# Design review: a nanobody against YggL

The target is the 50S ribosome-binding protein YggL from Gammaproteobacteria: MKSLSAHEINKPRNRRLRKKLRIAEFREFGIDIRIVFCREIISHDAALDLWIDFVESQDWAFGGGGNEGGESFSGFICHSGRGTLAEPDLLAIQEWSKKQNWIKNVTHNLQDAWHSN

The starting nanobody (VHH) is: EVQLVESGGRLVRTGGSLRLSCAASGSTSDIDIVGWFRQAPGKEREVVALILIGLGRTWHADFVKGRFTISRDNAKNTVYLQMNSLKPEDTAVYYCAAQLGSERKPYWGQGTQVTVSS

Predicted complex (target, then binder):
Amino acid sequence: MKSLSAHEINKPRNRRLRKKLRIAEFREFGIDIRIVFCREIISHDAALDLWIDFVESQDWAFGGGGNEGGESFSGFICHSGRGTLAEPDLLAIQEWSKKQNWIKNVTHNLQDAWHSN
Amino acid sequence: EVQLVESGGRLVRTGGSLRLSCAASGSTSDIDIVGWFRQAPGKEREVVALILIGLGRTWHADFVKGRFTISRDNAKNTVYLQMNSLKPEDTAVYYCAAQLGSERKPYWGQGTQVTVSS
Repeated sequence: MKSLSAHEINKPRNRRLRKKLRIAEFREFGIDIRIVFCREIISHDAALDLWIDFVESQDWAFGGGGNEGGESFSGFICHSGRGTLAEPDLLAIQEWSKKQNWIKNVTHNLQDAWHSN
Repeated sequence: EVQLVESGGRLVRTGGSLRLSCAASGSTSDIDIVGWFRQAPGKEREVVALILIGLGRTWHADFVKGRFTISRDNAKNTVYLQMNSLKPEDTAVYYCAAQLGSERKPYWGQGTQVTVSS
């Protein structure tokens, strides 16, 4: 399905179409993520592995990364199938990140997973 | 195993447009996600846009929203990045990456240079 423009998103549509197009009450969200970490504590590959372990434990998909030897990685997470992420999922990321002694900063926000214009 | 080849990078003027291509070959049926990344001199590589092959979800970083669009040729193993309203800060090597469902590390292309002059 193609991403819709703001004009197309705001057109009046019946419930069936709103659900099919993932608009209005049927919007599906993912999460933009950027993690900055302490290279003195953990390597880039190890940090990414721990992050991916967490993502998989939540049944999410993650696309992204950073450069090898770097001190951050970023990307987008969403449901592995049909579905939406929401505020409780932001909290889950926060709670997980607090347990990681190697994380300096986590930036995260909800983002439309279909119509991100 | 997947091979990725980027193309389309060149010198353009501020405000110009450019389309990058990422051609995938090899064991491409297992590709779940394709992304465009960029790395400017002295900066870390950053994700620009992603397309999730299954359901066709797309995502764009805030710094390119409204300007760049990731898309896929339905008949081909080719992903595109349409770049409009280019700015000097978009100057970077642009990389294509493919994430397979069975592997944690993505496959990377060699990169294509985009240079935006004032």

The site centers on target strands carrying Gly63, Gly64, Gly65, Phe76 and Cys78, where the glycines leave backbone exposed. A target helix adds the acidic Asp45, Asp49, Asp53 and Glu56, along with Ile52. Numbering is sequential along each chain and follows no antibody scheme.

All structures and changes in binding here come from computation, not experiment.

## 1. Gly101Arg

Gly101, in the binder's CDR3, makes no stable contact with the target. Arginine is predicted to be beneficial, and this variant becomes the running best. Arg101 finds no lasting partner either, so contacts do not explain the gain.

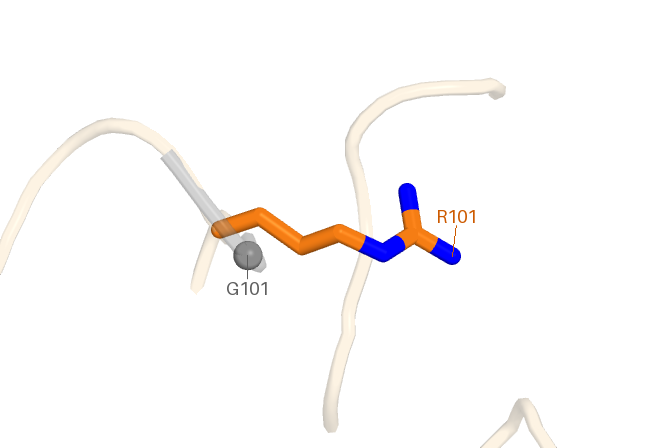
Gly101Arg, with the old residue in gray and the new in orange; target residues, blue in other close-ups, are too distant to appear. Only one of the repeated predictions is pictured each time, with dashes for its possible hydrogen bonds; the text counts only contacts that most of the models share.

## 2. Ile33Trp and Arg104Lys

Ile33 in CDR1 rests on target Gly63. Arg104 in CDR3 forms salt bridges with target Asp49, Asp53 and Glu56 and touches Ile52. The variant ranks higher, and both mutations carry forward.

Trp33 covers target Gly63 and Gly64 and hydrogen-bonds to the Phe62 backbone, while Lys104 keeps only Ile52 and Asp53. A broad ring lying on exposed backbone plausibly drives the gain, though this pair alone cannot establish that.

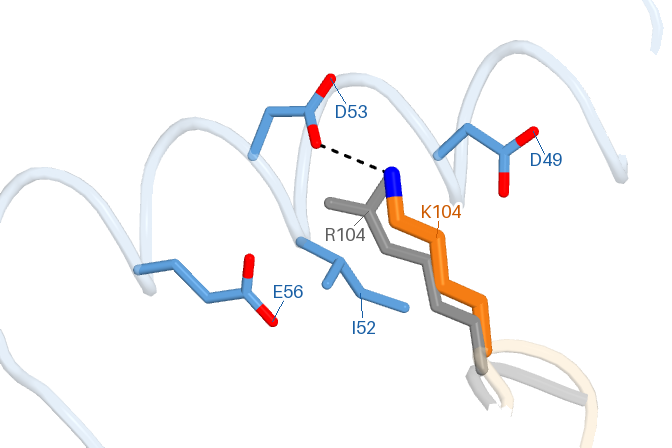
Arg104Lys beside target Asp49, Ile52, Asp53 and Glu56.

## 3. Leu50Ile

Leu50 in CDR2 lies against target Gly63. Its isomer is computed to be unfavorable, so leucine stays. Ile50 still reaches Gly63, but among other shifts, binder Trp59 loses its hydrogen bond to target Asp32. Branching near the backbone may fit this spot poorly and disturb its neighbors.

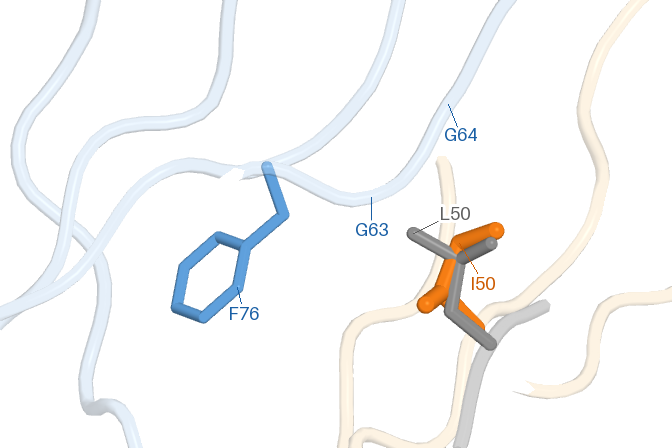
Leu50Ile near target Gly63, Gly64 and Phe76.

## 4. Leu50Glu and Thr58Val

Both positions are in CDR2, where Leu50 meets target Gly63 and Thr58 grazes target Ala113. The variant ranks far lower and is dropped. It cannot be placed reliably on the target. Burying a carboxylate against an uncharged surface could be costly, but Thr58Val may also contribute.

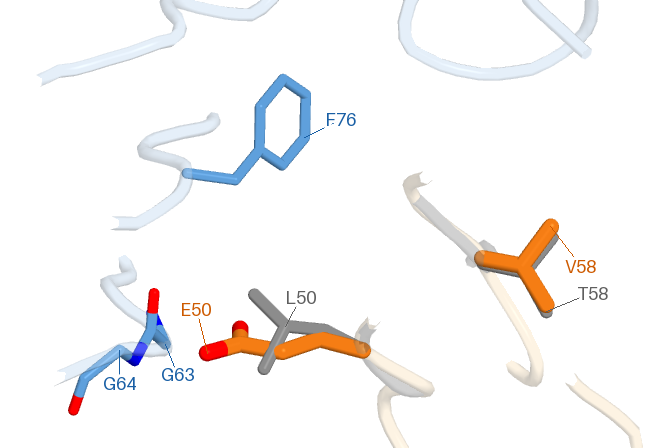
Leu50Glu and Thr58Val overlaid on the running best's pose, with target Gly63, Gly64 and Phe76.

## 5. Trp33Leu and Lys104Arg

Binder Trp33 spans target Phe62 to Gly64, and binder Lys104 contacts target Ile52 and Asp53. Changing both is predicted to be strongly deleterious, and neither mutation is kept.

Arg104 regains the salt bridges to target Asp49 and Glu56, whereas Leu33 touches only Gly63. Losing the indole's coverage seems the likelier cause.

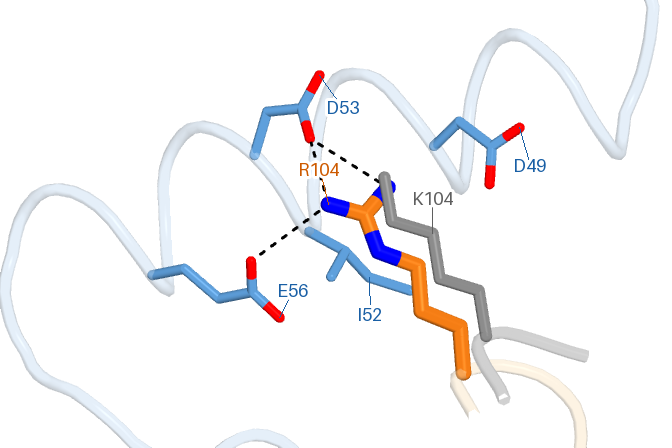
Lys104Arg facing target Asp49, Ile52, Asp53 and Glu56.

## 6. Leu50Ile and Lys104Val

Binder Leu50 sits over target Gly63, while binder Lys104 pairs with target Asp53 and leans on Ile52. This combination ranks far below the running best.

Ile50 retains its contact, but Val104 meets only target Asp49 and forms no salt bridge. Since Leu50Ile alone costs less, removing the positive charge beside the acidic helix probably adds to the penalty.

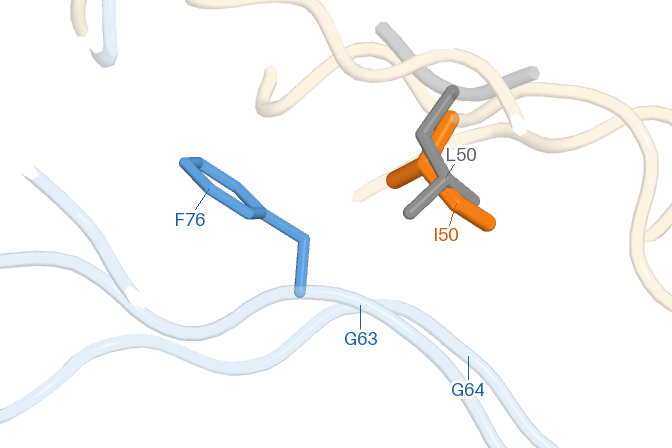
Leu50Ile with target Gly63, Gly64 and Phe76.

## 7. Trp33Gln and Leu52Arg

Binder Trp33 covers the target's glycine-rich strand, and Leu52 in CDR2 only brushes target Cys78. The pair is computed to be highly unfavorable and is set aside. No dependable binding geometry emerges. Losing the ring, adding a long charged side chain near Cys78, or both could be responsible.

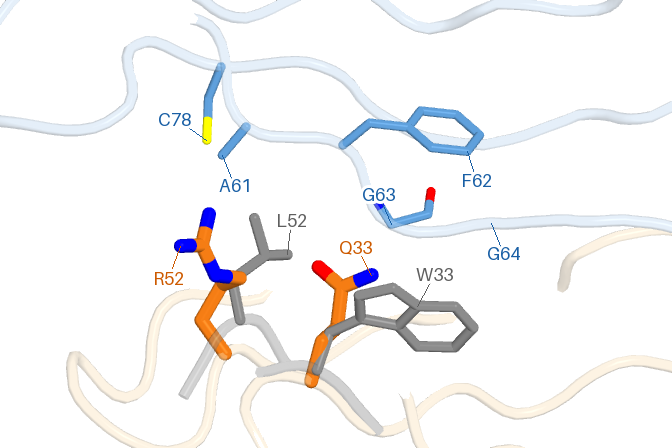
Trp33Gln and Leu52Arg overlaid on the running best's pose, near target Ala61 to Gly64 and Cys78.

## 8. Arg57Ser and Lys105Tyr

Arg57 in CDR2 forms a salt bridge with target Glu28 and lies along Cys78 and Trp114. Lys105 in CDR3 pairs with target Asp45. The variant ranks much lower, so both basic residues remain.

Ser57 touches only target Trp114. Tyr105 stays against target Asp45 and hydrogen-bonds to Asp49. The lost salt bridges probably matter on this acidic surface, although the two mutations cannot be weighed separately.

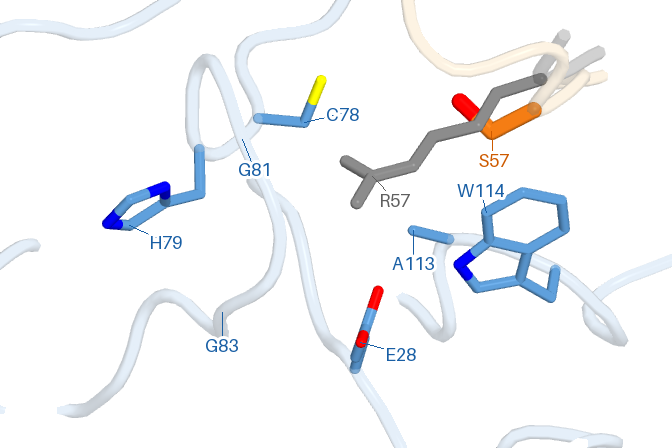
Arg57Ser among target residues including Glu28, Cys78, His79 and Trp114.

## 9. Trp59Leu and Lys104Arg

Trp59 in CDR2 hydrogen-bonds to target Asp32 and touches Phe76. Binder Lys104 engages target Ile52 and Asp53. Together the mutations are computed to be favorable, giving a new running best.

Arg104 bridges target Asp49, Asp53 and Glu56 and hydrogen-bonds to the Asp49 backbone. Leu59 nestles against target Phe76 and Ala113, and framework Val47 gains contacts along target Ser74 to Phe76. Arginine's broad guanidinium group can engage several acids at once, which may explain the gain. This also points to Trp33Leu as the liability in variant 5.

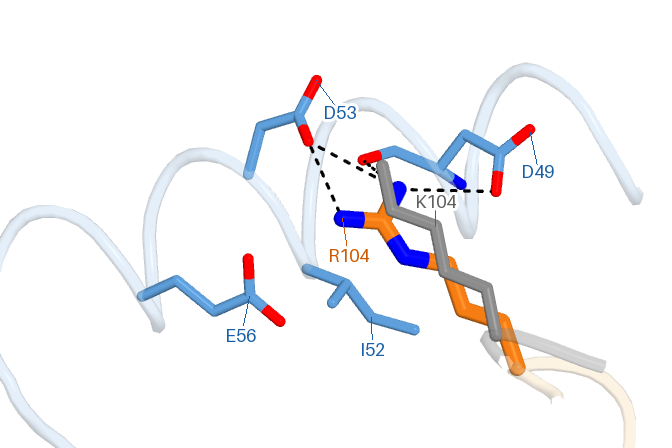
Lys104Arg alongside target Asp49, Ile52, Asp53 and Glu56.

## 10. Leu52Tyr

Binder Leu52 now rests against target Cys78. Tyrosine here is predicted to be strongly deleterious and is not adopted. The modelled complex is too uncertain to interpret, but the space may be too tight for a rigid aromatic ring.

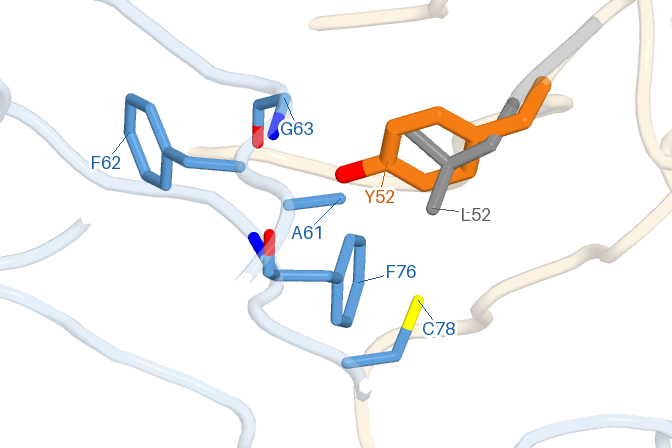
Leu52Tyr overlaid on the running best's pose, near target Ala61 to Gly63, Phe76 and Cys78.

## 11. Trp33Ile and Leu55Asp

Binder Trp33 lies across target Gly63 and Gly64, and Leu55 in CDR2 touches target Ser80. With both replaced, the design ranks far lower and is discarded.

Ile33 merely skims target Phe62 and Gly63, and Asp55 has no persistent partner. Either loss of packing could contribute, as could the added negative charge.

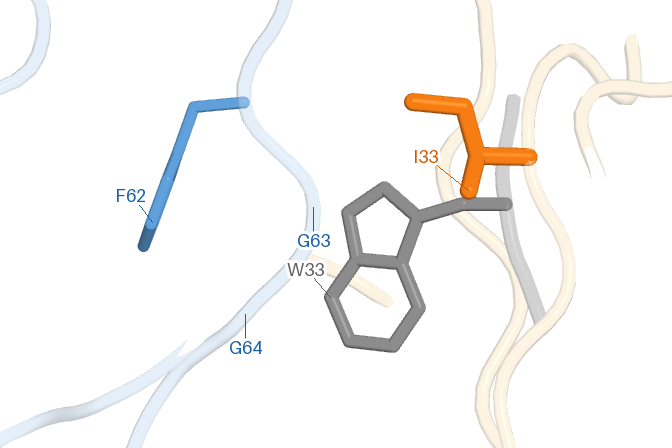
Trp33Ile over target Phe62, Gly63 and Gly64.

## 12. Trp33Ile and Leu52Tyr

The binder's Trp33 covers target Gly63 and Gly64, and its Leu52 meets target Cys78. The double mutation is computed to be very unfavorable, leaving the running best unchanged.

Ile33 reaches only Gly63. Tyr52 keeps the Cys78 contact and hydrogen-bonds to the target's Phe76 backbone, which apparently does not offset the costs. Leu52Tyr already carries a large penalty alone, so the share due to Trp33Ile is unclear.

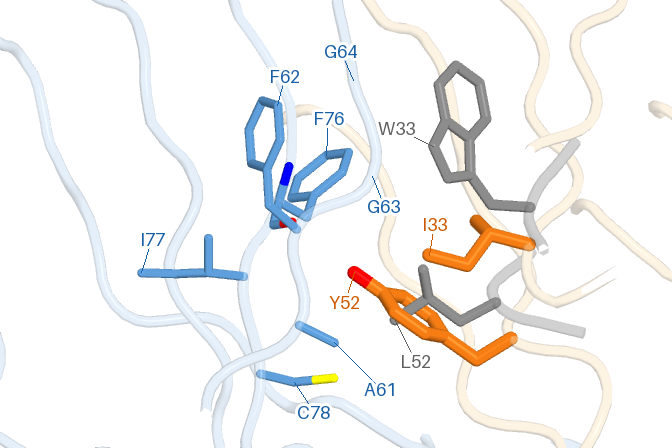
Trp33Ile and Leu52Tyr with target Ala61 to Gly64 and Phe76 to Cys78.

## 13. Leu59Trp

Binder Leu59 contacts target Phe76 and Ala113. Restoring tryptophan is predicted to be neutral, and leucine is retained.

Trp59 recovers its hydrogen bond to target Asp32, while binder His60 loses contact with target Gln111 and Ser116, suggesting a roughly even trade. By implication, the gain in variant 9 comes mainly from Lys104Arg, and that in variant 2 from Ile33Trp.

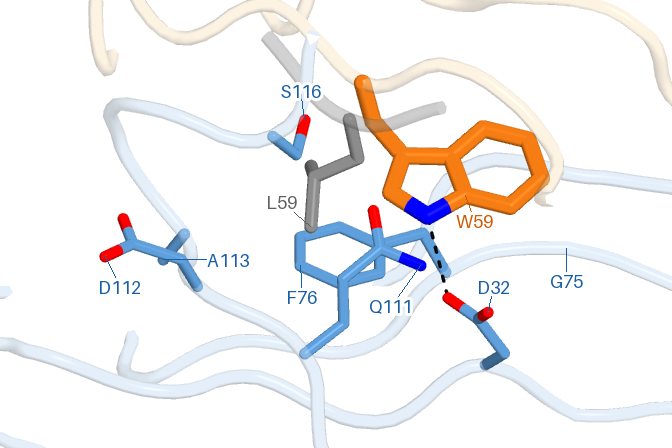
Leu59Trp amid target residues including Asp32, Phe76, Gln111 and Ala113.

## 14. Leu50Gly and Leu59Ile

Binder Leu50 touches target Gly63 and Phe76, and binder Leu59 touches Phe76 and Ala113. The variant ranks about level with the running best and does not replace it.

Gly50 makes only glancing contact with Phe76, while Ile59 extends its reach to target Gly30, Cys78 and Gln111. That packing may compensate for the missing leucine, or position 50 may tolerate an absent side chain better than an ill-fitting one.

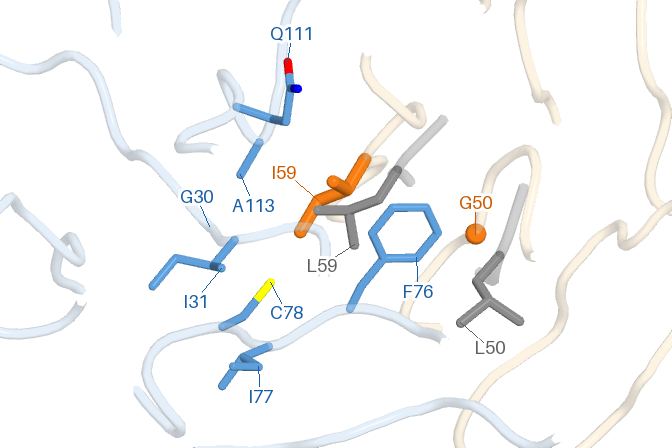
Leu50Gly and Leu59Ile near target residues including Gly30, Phe76, Cys78, Gln111 and Ala113.

## 15. Trp33Gln

Binder Trp33, over target Gly63 and Gly64, is now mutated alone. Glutamine ranks far lower and is rejected. No trustworthy pose results. A flexible polar side chain probably cannot replace the flat indole surface, even though it can donate hydrogen bonds.

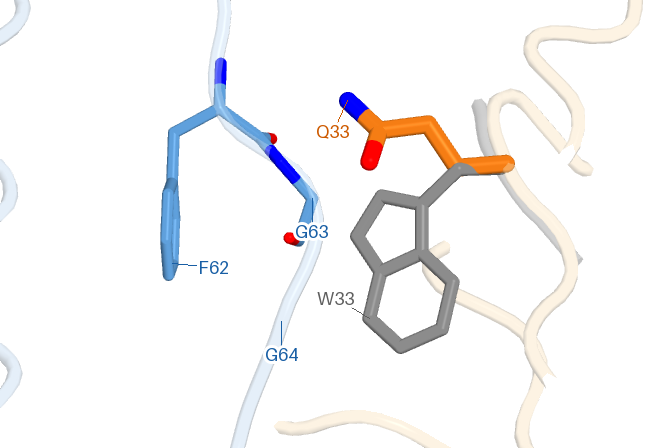
Trp33Gln overlaid on the running best's pose, above target Phe62, Gly63 and Gly64.

## 16. Trp33Tyr

Another aromatic residue replaces binder Trp33, which lies on target Gly63 and Gly64. The mutation is predicted to be highly deleterious, and tryptophan stays. The variant's placement is uncertain, so its contacts are unknown. Aromatic character alone seems insufficient, and the size and shape of the fused rings likely matter.

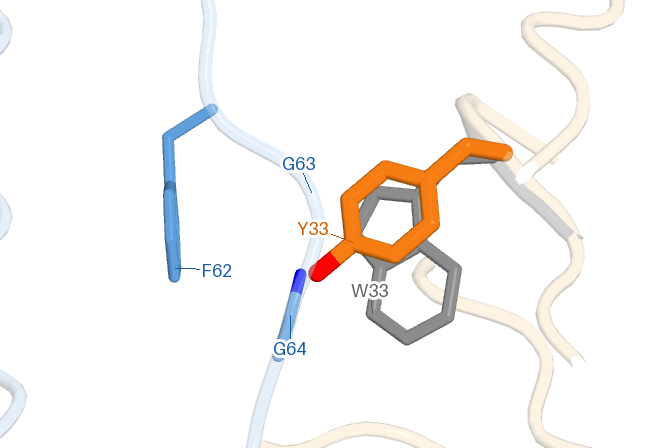
Trp33Tyr overlaid on the running best's pose, beside target Phe62, Gly63 and Gly64.

## The overall best design

Variant 9 is the overall best and ranks far higher than the start, differing from it by Ile33Trp, Trp59Leu and Gly101Arg. Its interface is predicted with confidence.

Its sequence is: EVQLVESGGRLVRTGGSLRLSCAASGSTSDIDWVGWFRQAPGKEREVVALILIGLGRTLHADFVKGRFTISRDNAKNTVYLQMNSLKPEDTAVYYCAAQLRSERKPYWGQGTQVTVSS

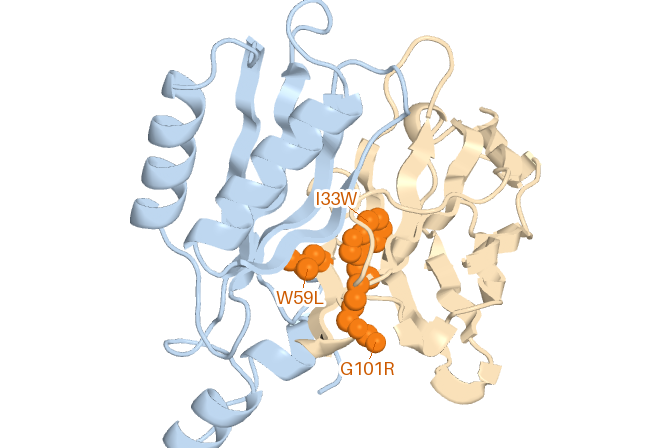
The final complex, with the target in pale blue, the binder in pale orange and side chains that differ from the start as orange spheres.

## What YggL wants from a binder

The predictions most clearly favor tryptophan at binder position 33, covering target Gly63 and Gly64, and arginine at 104, facing target Asp49, Asp53 and Glu56. They also favor leucine at binder position 52, beside target Cys78, and arginine at 101 despite its lack of a stable contact. Binder Arg57 and Lys105, which pair with target Glu28 and Asp45, appear worth keeping, as does Leu55, though that evidence comes only from double mutations. Framework Phe37, Glu44 and Val47 also line the modelled interface, but their preferences are untested.

Binder position 59 accepts either leucine or tryptophan against target Phe76. Position 50 prefers leucine to isoleucine, yet tolerates glycine alongside Ile59. The predictions argue against smaller residues at 33 and tyrosine at 52 and, less directly, against acids at 50 or 55, arginine at 52 and the removal of positive charges facing the target's acids.